The target is a WGR domain-containing protein from Altericroceibacterium spongiae.

Target sequence: MEELQIYWRAEDPARNIARAYHLSVSHDLFGWICVETRWGRIGCTGQSQRRAFPEEQEARRYIRSIMRKRATAPARIGTAYRIVEGSENQINI

Starting antibody Fv, with heavy (H:) and light (L:) chains each numbered sequentially: VH: EVKLQESGPSLVKPSQTLSLTCSVTGDSIKVNLLSWIRQFPGNRLEYMGFVHYQGITVYNPSLKSRISITRDTSKNQYYLDLNSVTTEDTAVYYCANNKHDYWGQGTTVTVSS VL: DIELTQSPATLSVTPGNSVSISCRASQSVFQRNNKIYLFWYQQKSHESPRLLIKYASTLESGIPSRFSGSGSGTDFTLSINSVETEDLAVYFCQQANLYTATFGGGTKLEIK

A model of the two together, with the target as the first chain:
């Protein structure tokens, strides 16, 4: 699985929505796939979560769930997440 | 800046359990996978095991029946228990992060009657 | 388990000369994502090991460029171009494979 970073933003000033979401995929020194997410209001530190997987398929399932949550943002929060850096095409989802 | 520090007894009797603590200070978000490594007299290094973000542990098969690695995330501490020690367990014990670019200073443990 | 055999066990060098340290694996070293899980460490007297080289050939940040790594499969080399007196140390190779890691026996670099 390739290493990557993807940054999203969801912005709607009329609804006071200013959200950032960051996904990072890397490897540790044993070859486990490390997935870190960070999220919060633009300009704030926010929150983060980290997971690691020995198997690529488990990591892909987890990353796909993250991608789906970003893609379904219009139905959930009324504003789309847009990619501001990186590409979803880097991951076979 | 991340700092790792091993602590525990310097002398343990054969057949007892060796118990060590690795304390993490600084930005604990950078310590996401912690390994235990030991160095015998004569410089030979041995990987013992590690604990993963989710608390899953992986042990060196040669130690699997005797080793336990645990953690307390509220205290930023990781623990090593090695049961039924012998004089062959005499070594310097290190903890290290998931990239092995941060190592503790090591703690010397002697197993002697 | 993969055994790592380092040679030589001891190496003595005059400052300014270049040296190479060999690490031979009993079977091919694990690869994932175009990375070879072979690493080199430096350990000075009374210190913990310090990572020098990741993934066989990637220089760790803050490590002098006179250090380099090469190799693939079972044969790997750490090279020190123009050795300096502060390079006095024991050097270890290490492999990792998801669930296991093993170290070479070490090579002691002495300065004449």
């Amino acid at each position: 699985m390739e290493e990557l970073q993807i940054y999203w933003r969801a912005e709607d000033p009329a609804r006071n929505i200013a959200r950032a979401y960051h996904l990072s995929v890397s490897h540790d020194l044993f070859g486990w796939i490390c997935v870190e997410t960070r999220w919060g209001r633009i300009g704030c530190t926010g929150q983060s979560q980290r997971r690691a997987f020995p198997e690529e398929q488990e990591a892909r399932r987890y990353i796909r769930s993250i991608m789906r949550k970003r893609a379904t943002a219009p139905a959930r929060i009324g504003t789309a997440y847009r990619i501001v850096e990186g590409s979803e095409n880097q991951i076979n989802i | 800046e991340v700092k790792l520090q091993e602590s525990g007894p310097s002398l343990v009797k054969p057949s007892q359990t060796l118990s060590l603590t690795c304390s993490v200070t600084g930005d604990s978000i950078k310590v996401n996978l912690l390994s235990w490594i030991r160095q015998f007299p004569g410089n030979r290094l041995e990987y013992m095991g590690f604990v993963h973000y989710q608390g899953i542990t992986v042990y060196n098969p040669s130690l699997k029946s005797r080793i336990s690695i645990t953690r307390d995330t509220s205290k930023n501490q990781y623990y090593l228990d090695l049961n039924s020690v012998t004089t062959e367990d005499t070594a310097v014990y290190y903890c290290a992060n998931n990239k092995h670019d941060y190592w503790g200073q090591g703690t010397t443990v002697t197993v002697s009657s | 388990d993969i055994e790592l055999t380092q040679s030589p066990a001891t190496l003595s060098v005059t400052p300014g000369n270049s040296v190479s340290i060999s690490c031979r694996a009993s079977q091919s070293v694990f690869q994932r994502n175009n990375k070879i899980y072979l690493f080199w460490y430096q350990q000075k007297s009374h210190e913990s090991p310090r990572l020098l080289i990741k993934y066989a050939s990637t220089l760790e940040s803050g490590i002098p460029s006179r250090f380099s790594g090469s190799g693939s499969g079972t044969d790997f080399t750490l090279s020190i171009n123009s050795v300096e007196t502060e390079d006095l140390a024991v050097y270890f190779c290490q492999q990792a494979n998801l669930y296991t890691a093993t170290f070479g026996g070490g090579t002691k670099l002495e300065i004449k």

All structures and binding outcomes here come from computation, and none has been measured.

With H:Y53→P, the predicted affinity stays about where it was. The tyrosine lies against the target's R50 and R51 (target residues carry no prefix), while proline reaches only R50. The aromatic ring seems dispensable, but the starting design remains the current lead.

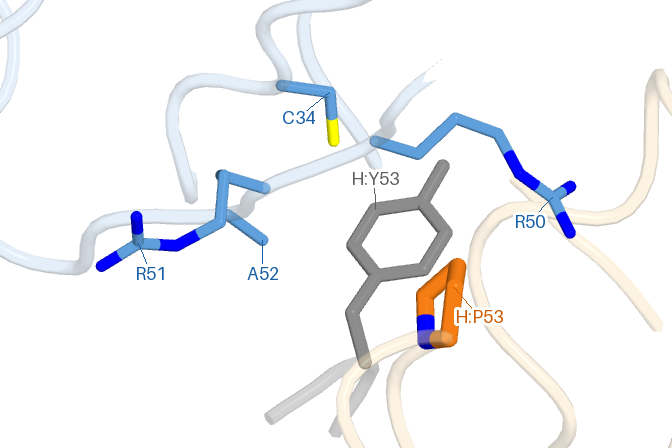
H:Y53→P near C34, R50, R51 and A52, with the old side chain gray, the new one orange and the target blue. Only one of the repeated predictions is pictured each time, with dashes for its possible hydrogen bonds; only those that persist from model to model count as bonds in the text.

The next mutant combines H:V31→L, H:H100→G and L:N33→F, and is predicted to bind better. Both heavy-chain replacements give up contact, with R50 and L29 respectively. In CDR-L1, phenylalanine trades a hydrogen bond to the M1 backbone for a seat against M1, H27, I33 and E56, and L:K35 gains a hydrogen bond to H27. Covering that partly nonpolar patch is a plausible benefit, though no replacement is isolated. All three enter the current lead.

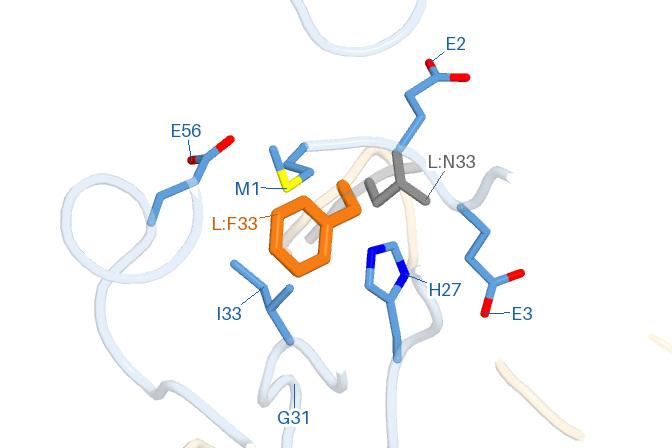
L:N33→F with M1, H27, I33 and E56.

For H:F50→Y, L:R32→N and L:F39→Y together, predicted binding is weaker than in the current lead. The new hydroxyls find partners in W32 and the L29 backbone, but the shorter asparagine loses the hydrogen bonds L:R32 makes to the G31 and P54 backbones. That loss, or the cost of burying polar groups, may outweigh the gains.

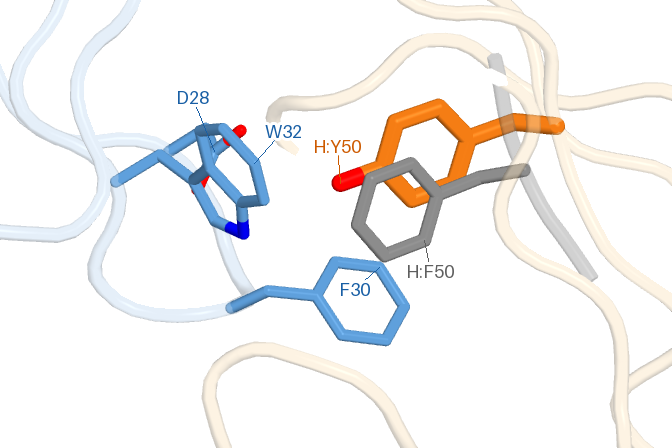
H:F50→Y with D28, F30 and W32.

Pairing H:H52→T with H:Y53→P is expected to improve binding. Threonine gives up a hydrogen bond to D28 but stays against W32 and A52, and proline again touches only R50. Meanwhile CDR-H1 engages: H:D27 forms a salt bridge with R38, the H:S28 backbone bonds to R50, and H:I29 meets E36. Smaller CDR-H2 residues may let this neighboring loop settle. Proline alone was neutral earlier, which points to threonine or the combination. Both join the current lead.

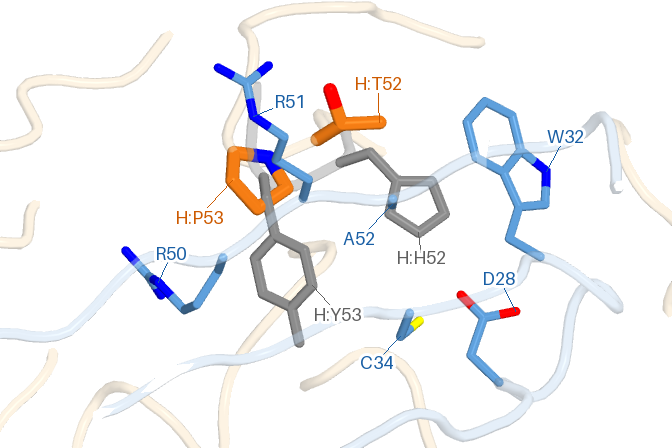
H:H52→T and H:Y53→P with D28, W32, R50 and A52.

It seems that H:N32→R with L:L98→A is unfavorable to modelled binding. H:N32 rests on C34 and hydrogen-bonds to E36 and the R51 backbone. Arginine loses all this and brings its positive charge near R50, and the recently gained CDR-H1 contacts disappear. Since alanine preserves the backbone bonds to F30 and W32, arginine is the likelier culprit.

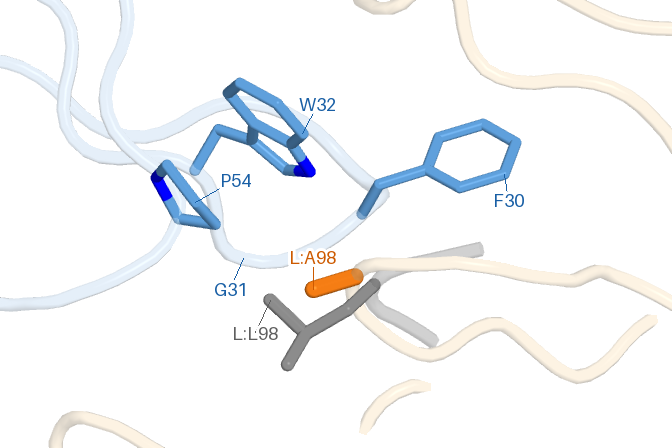
L:L98→A with F30, G31, W32 and P54.

With H:V58→Y, computed affinity holds roughly steady. Valine only grazes W32, while tyrosine leans on it fully, yet the added contact brings no evident benefit. The current lead keeps valine.

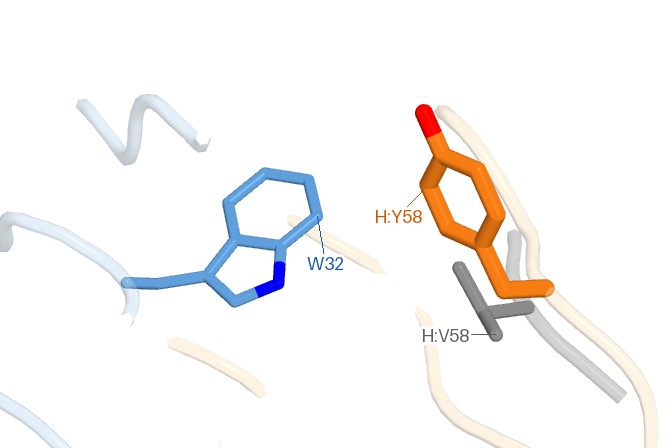
H:V58→Y beside W32.

L:Y37→N plus L:L98→M makes little difference to predicted binding. Asparagine swaps the ring's coverage of L29, F30 and G31 for a hydrogen bond to the L29 backbone. Methionine reaches W32 and P54 but loses the backbone bond to F30. These trades may cancel, and neither is kept.

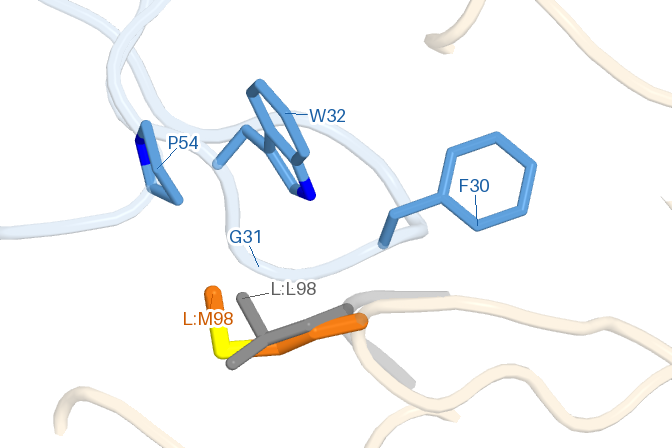
L:L98→M with F30, G31, W32 and P54.

The prediction for L:F33→Y with L:K35→R is also unchanged binding. Tyrosine retains only H27 from the phenylalanine's patch, and arginine holds H27 but loses the salt bridge to E3. A new salt bridge from L:R32 to E55 may compensate. The current lead stands.

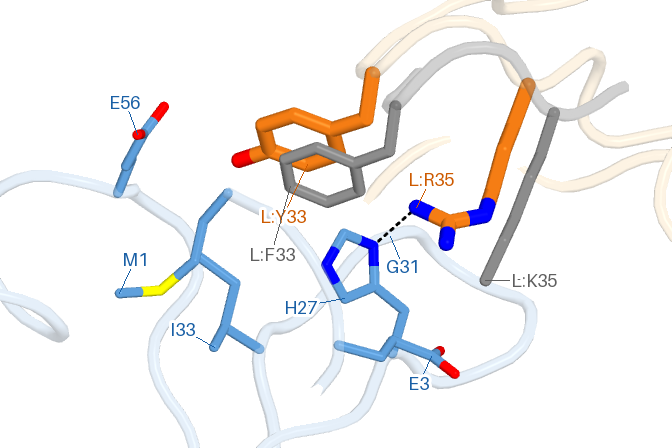
L:F33→Y and L:K35→R with M1, E3, H27, I33 and E56.

H:L31→Y, H:N32→R and L:K35→Y together are expected to weaken binding greatly. The antibody adopts a different pose: H:Y31 leaves R50 for E2, E3 and H27, H:R32 pairs with E56, and L:Y35 lies against W32 and P54. Removing the polar anchors of H:N32 and L:K35 at once may undo the original fit, and the new contacts apparently do not make up for it.

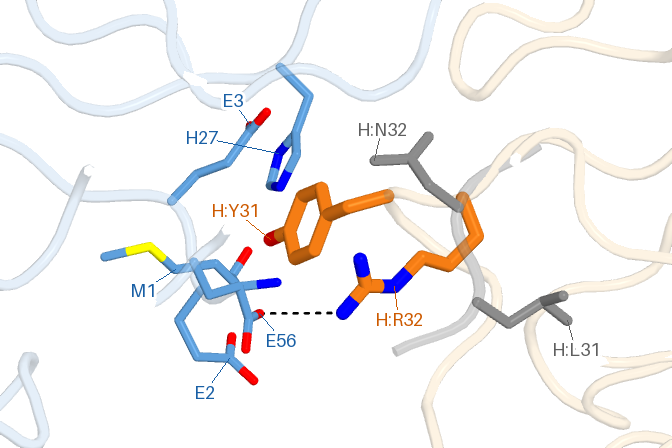
H:L31→Y and H:N32→R with E2, E3, H27 and E56, the old binder overlaid on the new pose.

Placed in the current lead, H:L31→V appears favorable to predicted binding. This restores the starting residue, and either side chain allows the backbone hydrogen bond to R50. The gains lie elsewhere, with H:V58 against W32, H:K99 against C34 and L:L51 against L29. Compact, beta-branched valine may seat the loop better, though its own contacts do not explain the result. It is carried forward.

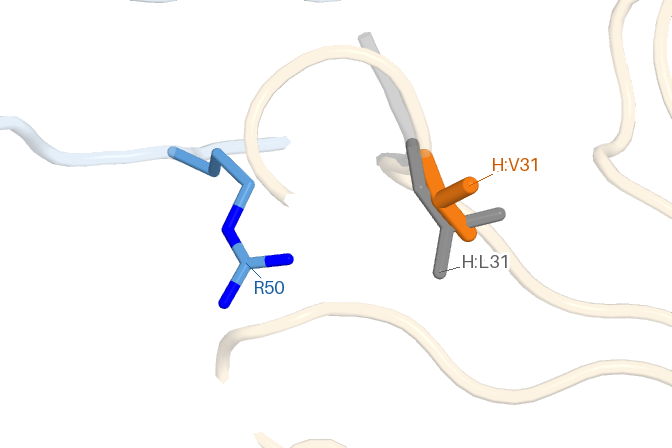
H:L31→V beside R50.

With L:N34→G and L:Y37→I, modelled affinity hardly moves. Neither asparagine nor glycine at L:34 engages the target steadily, and isoleucine merely brushes L29 where tyrosine spans L29 to G31. The ring again looks less important than its contacts suggest, but the current lead retains both original residues.

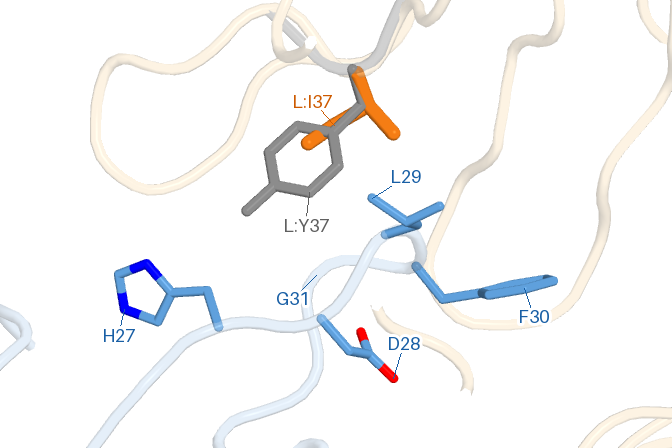
L:Y37→I with L29, F30 and G31.

For L:K35→R alone, the expected result is no change in binding. Arginine reproduces the salt bridge to E3 and the hydrogen bond to H27, so either long, basic side chain seems to serve. Lysine stays.

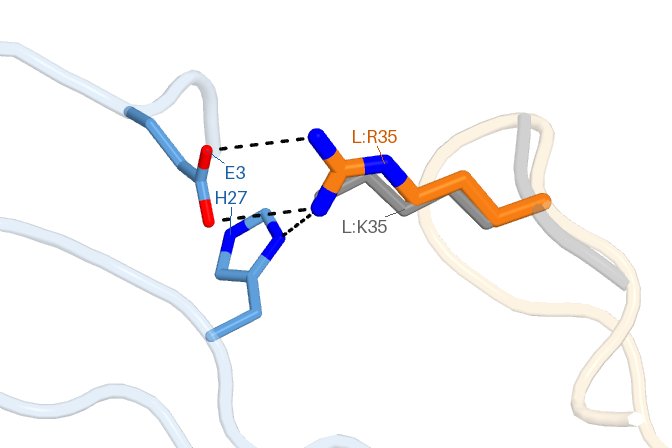
L:K35→R with E3 and H27.

The mutant carrying H:V31→G, H:N98→Q and L:Y55→F is predicted to bind less well than the current lead. Glycine loses the backbone bond to R50, and CDR-H1 lets go of R38 and E36, perhaps because the loop is more flexible. In CDR-H3, the longer glutamine keeps the backbone bond to L29 but loses the hydrogen bond to D28 and the contact with F30. L:55 is peripheral before and after.

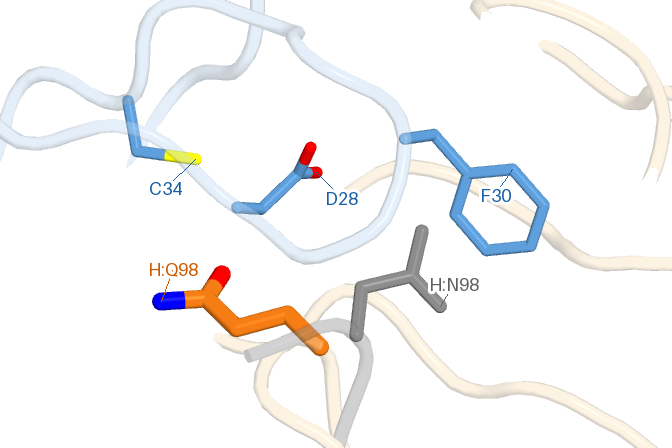
H:N98→Q with D28, F30 and C34.

H:V31→F, L:F33→W and L:F39→L are together expected to weaken binding. Much is preserved: H:F31 bonds to R50 through its backbone, L:L39 still touches L29, and tryptophan covers a similar patch, exchanging E56 for G31. However, H:S28 releases R50, H:K99 leaves C34 and L:L51 leaves L29. The altered sizes may disturb the fit, but no single replacement can be blamed.

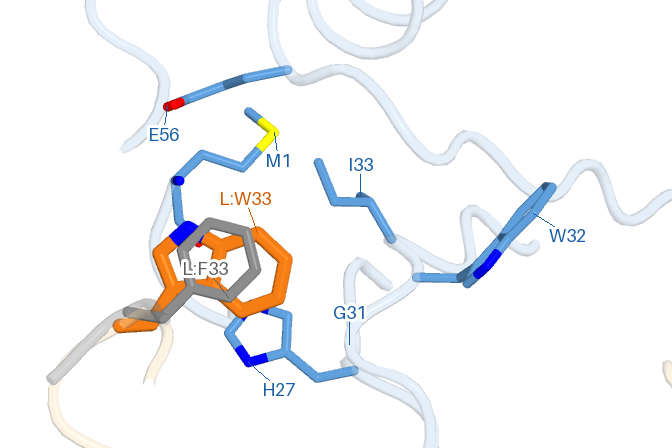
L:F33→W with M1, H27, G31, I33 and E56.

Tried again in the updated lead, H:V58→Y seems inconsequential for predicted binding. Both residues now rest against W32. H:K99 gains a salt bridge to E36 while H:N98 loses its hydrogen bond to D28, possibly an even exchange. Valine remains.

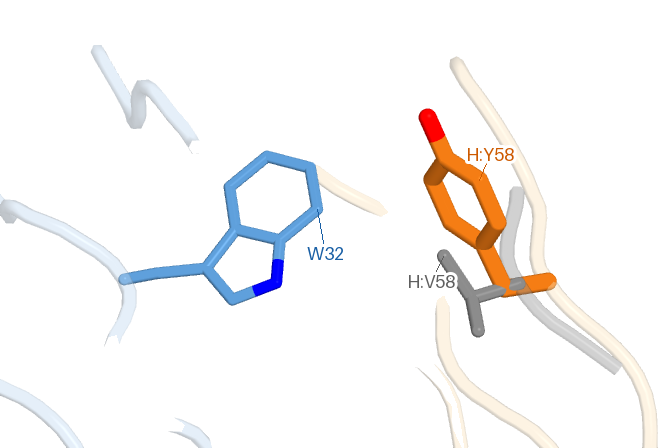
H:V58→Y beside W32.

With L:Y55→F, computed affinity is essentially the same, and tyrosine is retained. Either ring only skims the target near D28 and L29, so the hydroxyl seems to contribute little. This suggests that the earlier loss alongside H:V31→G and H:N98→Q came from the heavy chain.

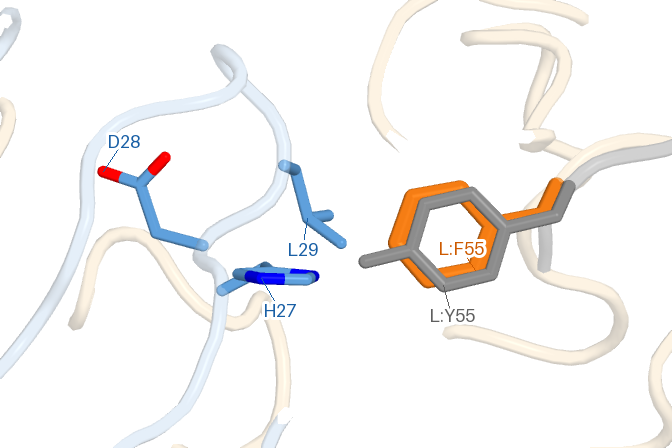
L:Y55→F near H27, D28 and L29.

H:N98→D is predicted to worsen binding. Aspartate is nearly the same size and keeps the backbone bond to L29, but it puts a negative charge beside D28, where the amide had made a hydrogen bond. Repulsion is the natural explanation. H:N32 also loses its bond to E36, and H:L33 and H:V58 come away from W32.

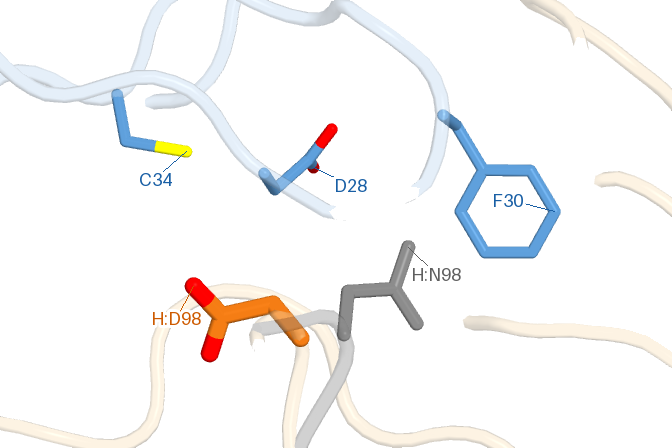
H:N98→D with D28, F30 and C34.

The best design overall carries H:H52→T, H:Y53→P, H:H100→G and L:N33→F, with H:V31 restored. It is predicted to bind far better than the start, with a confidently modelled interface.

Final sequence: VH: EVKLQESGPSLVKPSQTLSLTCSVTGDSIKVNLLSWIRQFPGNRLEYMGFVTPQGITVYNPSLKSRISITRDTSKNQYYLDLNSVTTEDTAVYYCANNKGDYWGQGTTVTVSS VL: DIELTQSPATLSVTPGNSVSISCRASQSVFQRFNKIYLFWYQQKSHESPRLLIKYASTLESGIPSRFSGSGSGTDFTLSINSVETEDLAVYFCQQANLYTATFGGGTKLEIK

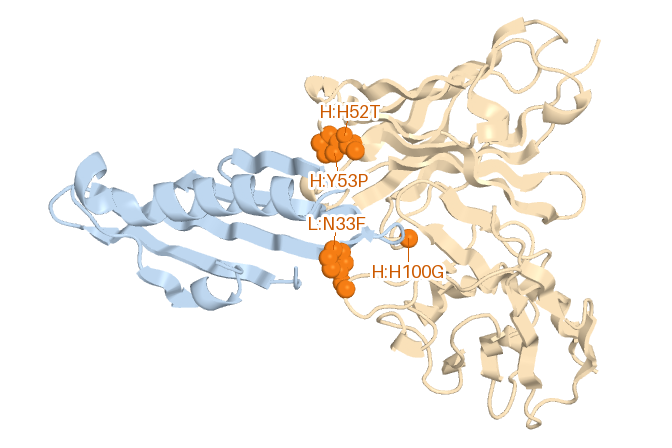
The final complex, with the target pale blue, the binder pale orange and side chains that differ from the start as orange spheres.

The predictions favor a binder that wraps the target's L29, F30 and W32 in nonpolar side chains, here H:L33, H:Y47, H:F50 and L:F39, while H:N98 and L:L98 pair with the backbone of that stretch. Beside D28, they favor a short, neutral amide at H:98. Along the strands carrying E36, R38 and R50, the preferred arrangement has acidic H:D27, compact H:V31 and hydrogen-bonding H:N32, with small H:T52 and H:P53 alongside. On the light chain, the best design uses phenylalanine at L:33 over M1 and I33, a basic residue at L:35 for E3 and H27, and arginine at L:32 to reach the target's backbone.

The clearest thing to avoid is like charge, as with aspartate at H:98 facing D28 and probably arginine at H:32 facing R50. Glycine and aromatics at H:31 appear only in mutants predicted to bind worse, although always with other replacements. H:58, L:37 and L:55 tolerate the changes tried, and enlarging H:58 against W32 brings no predicted gain.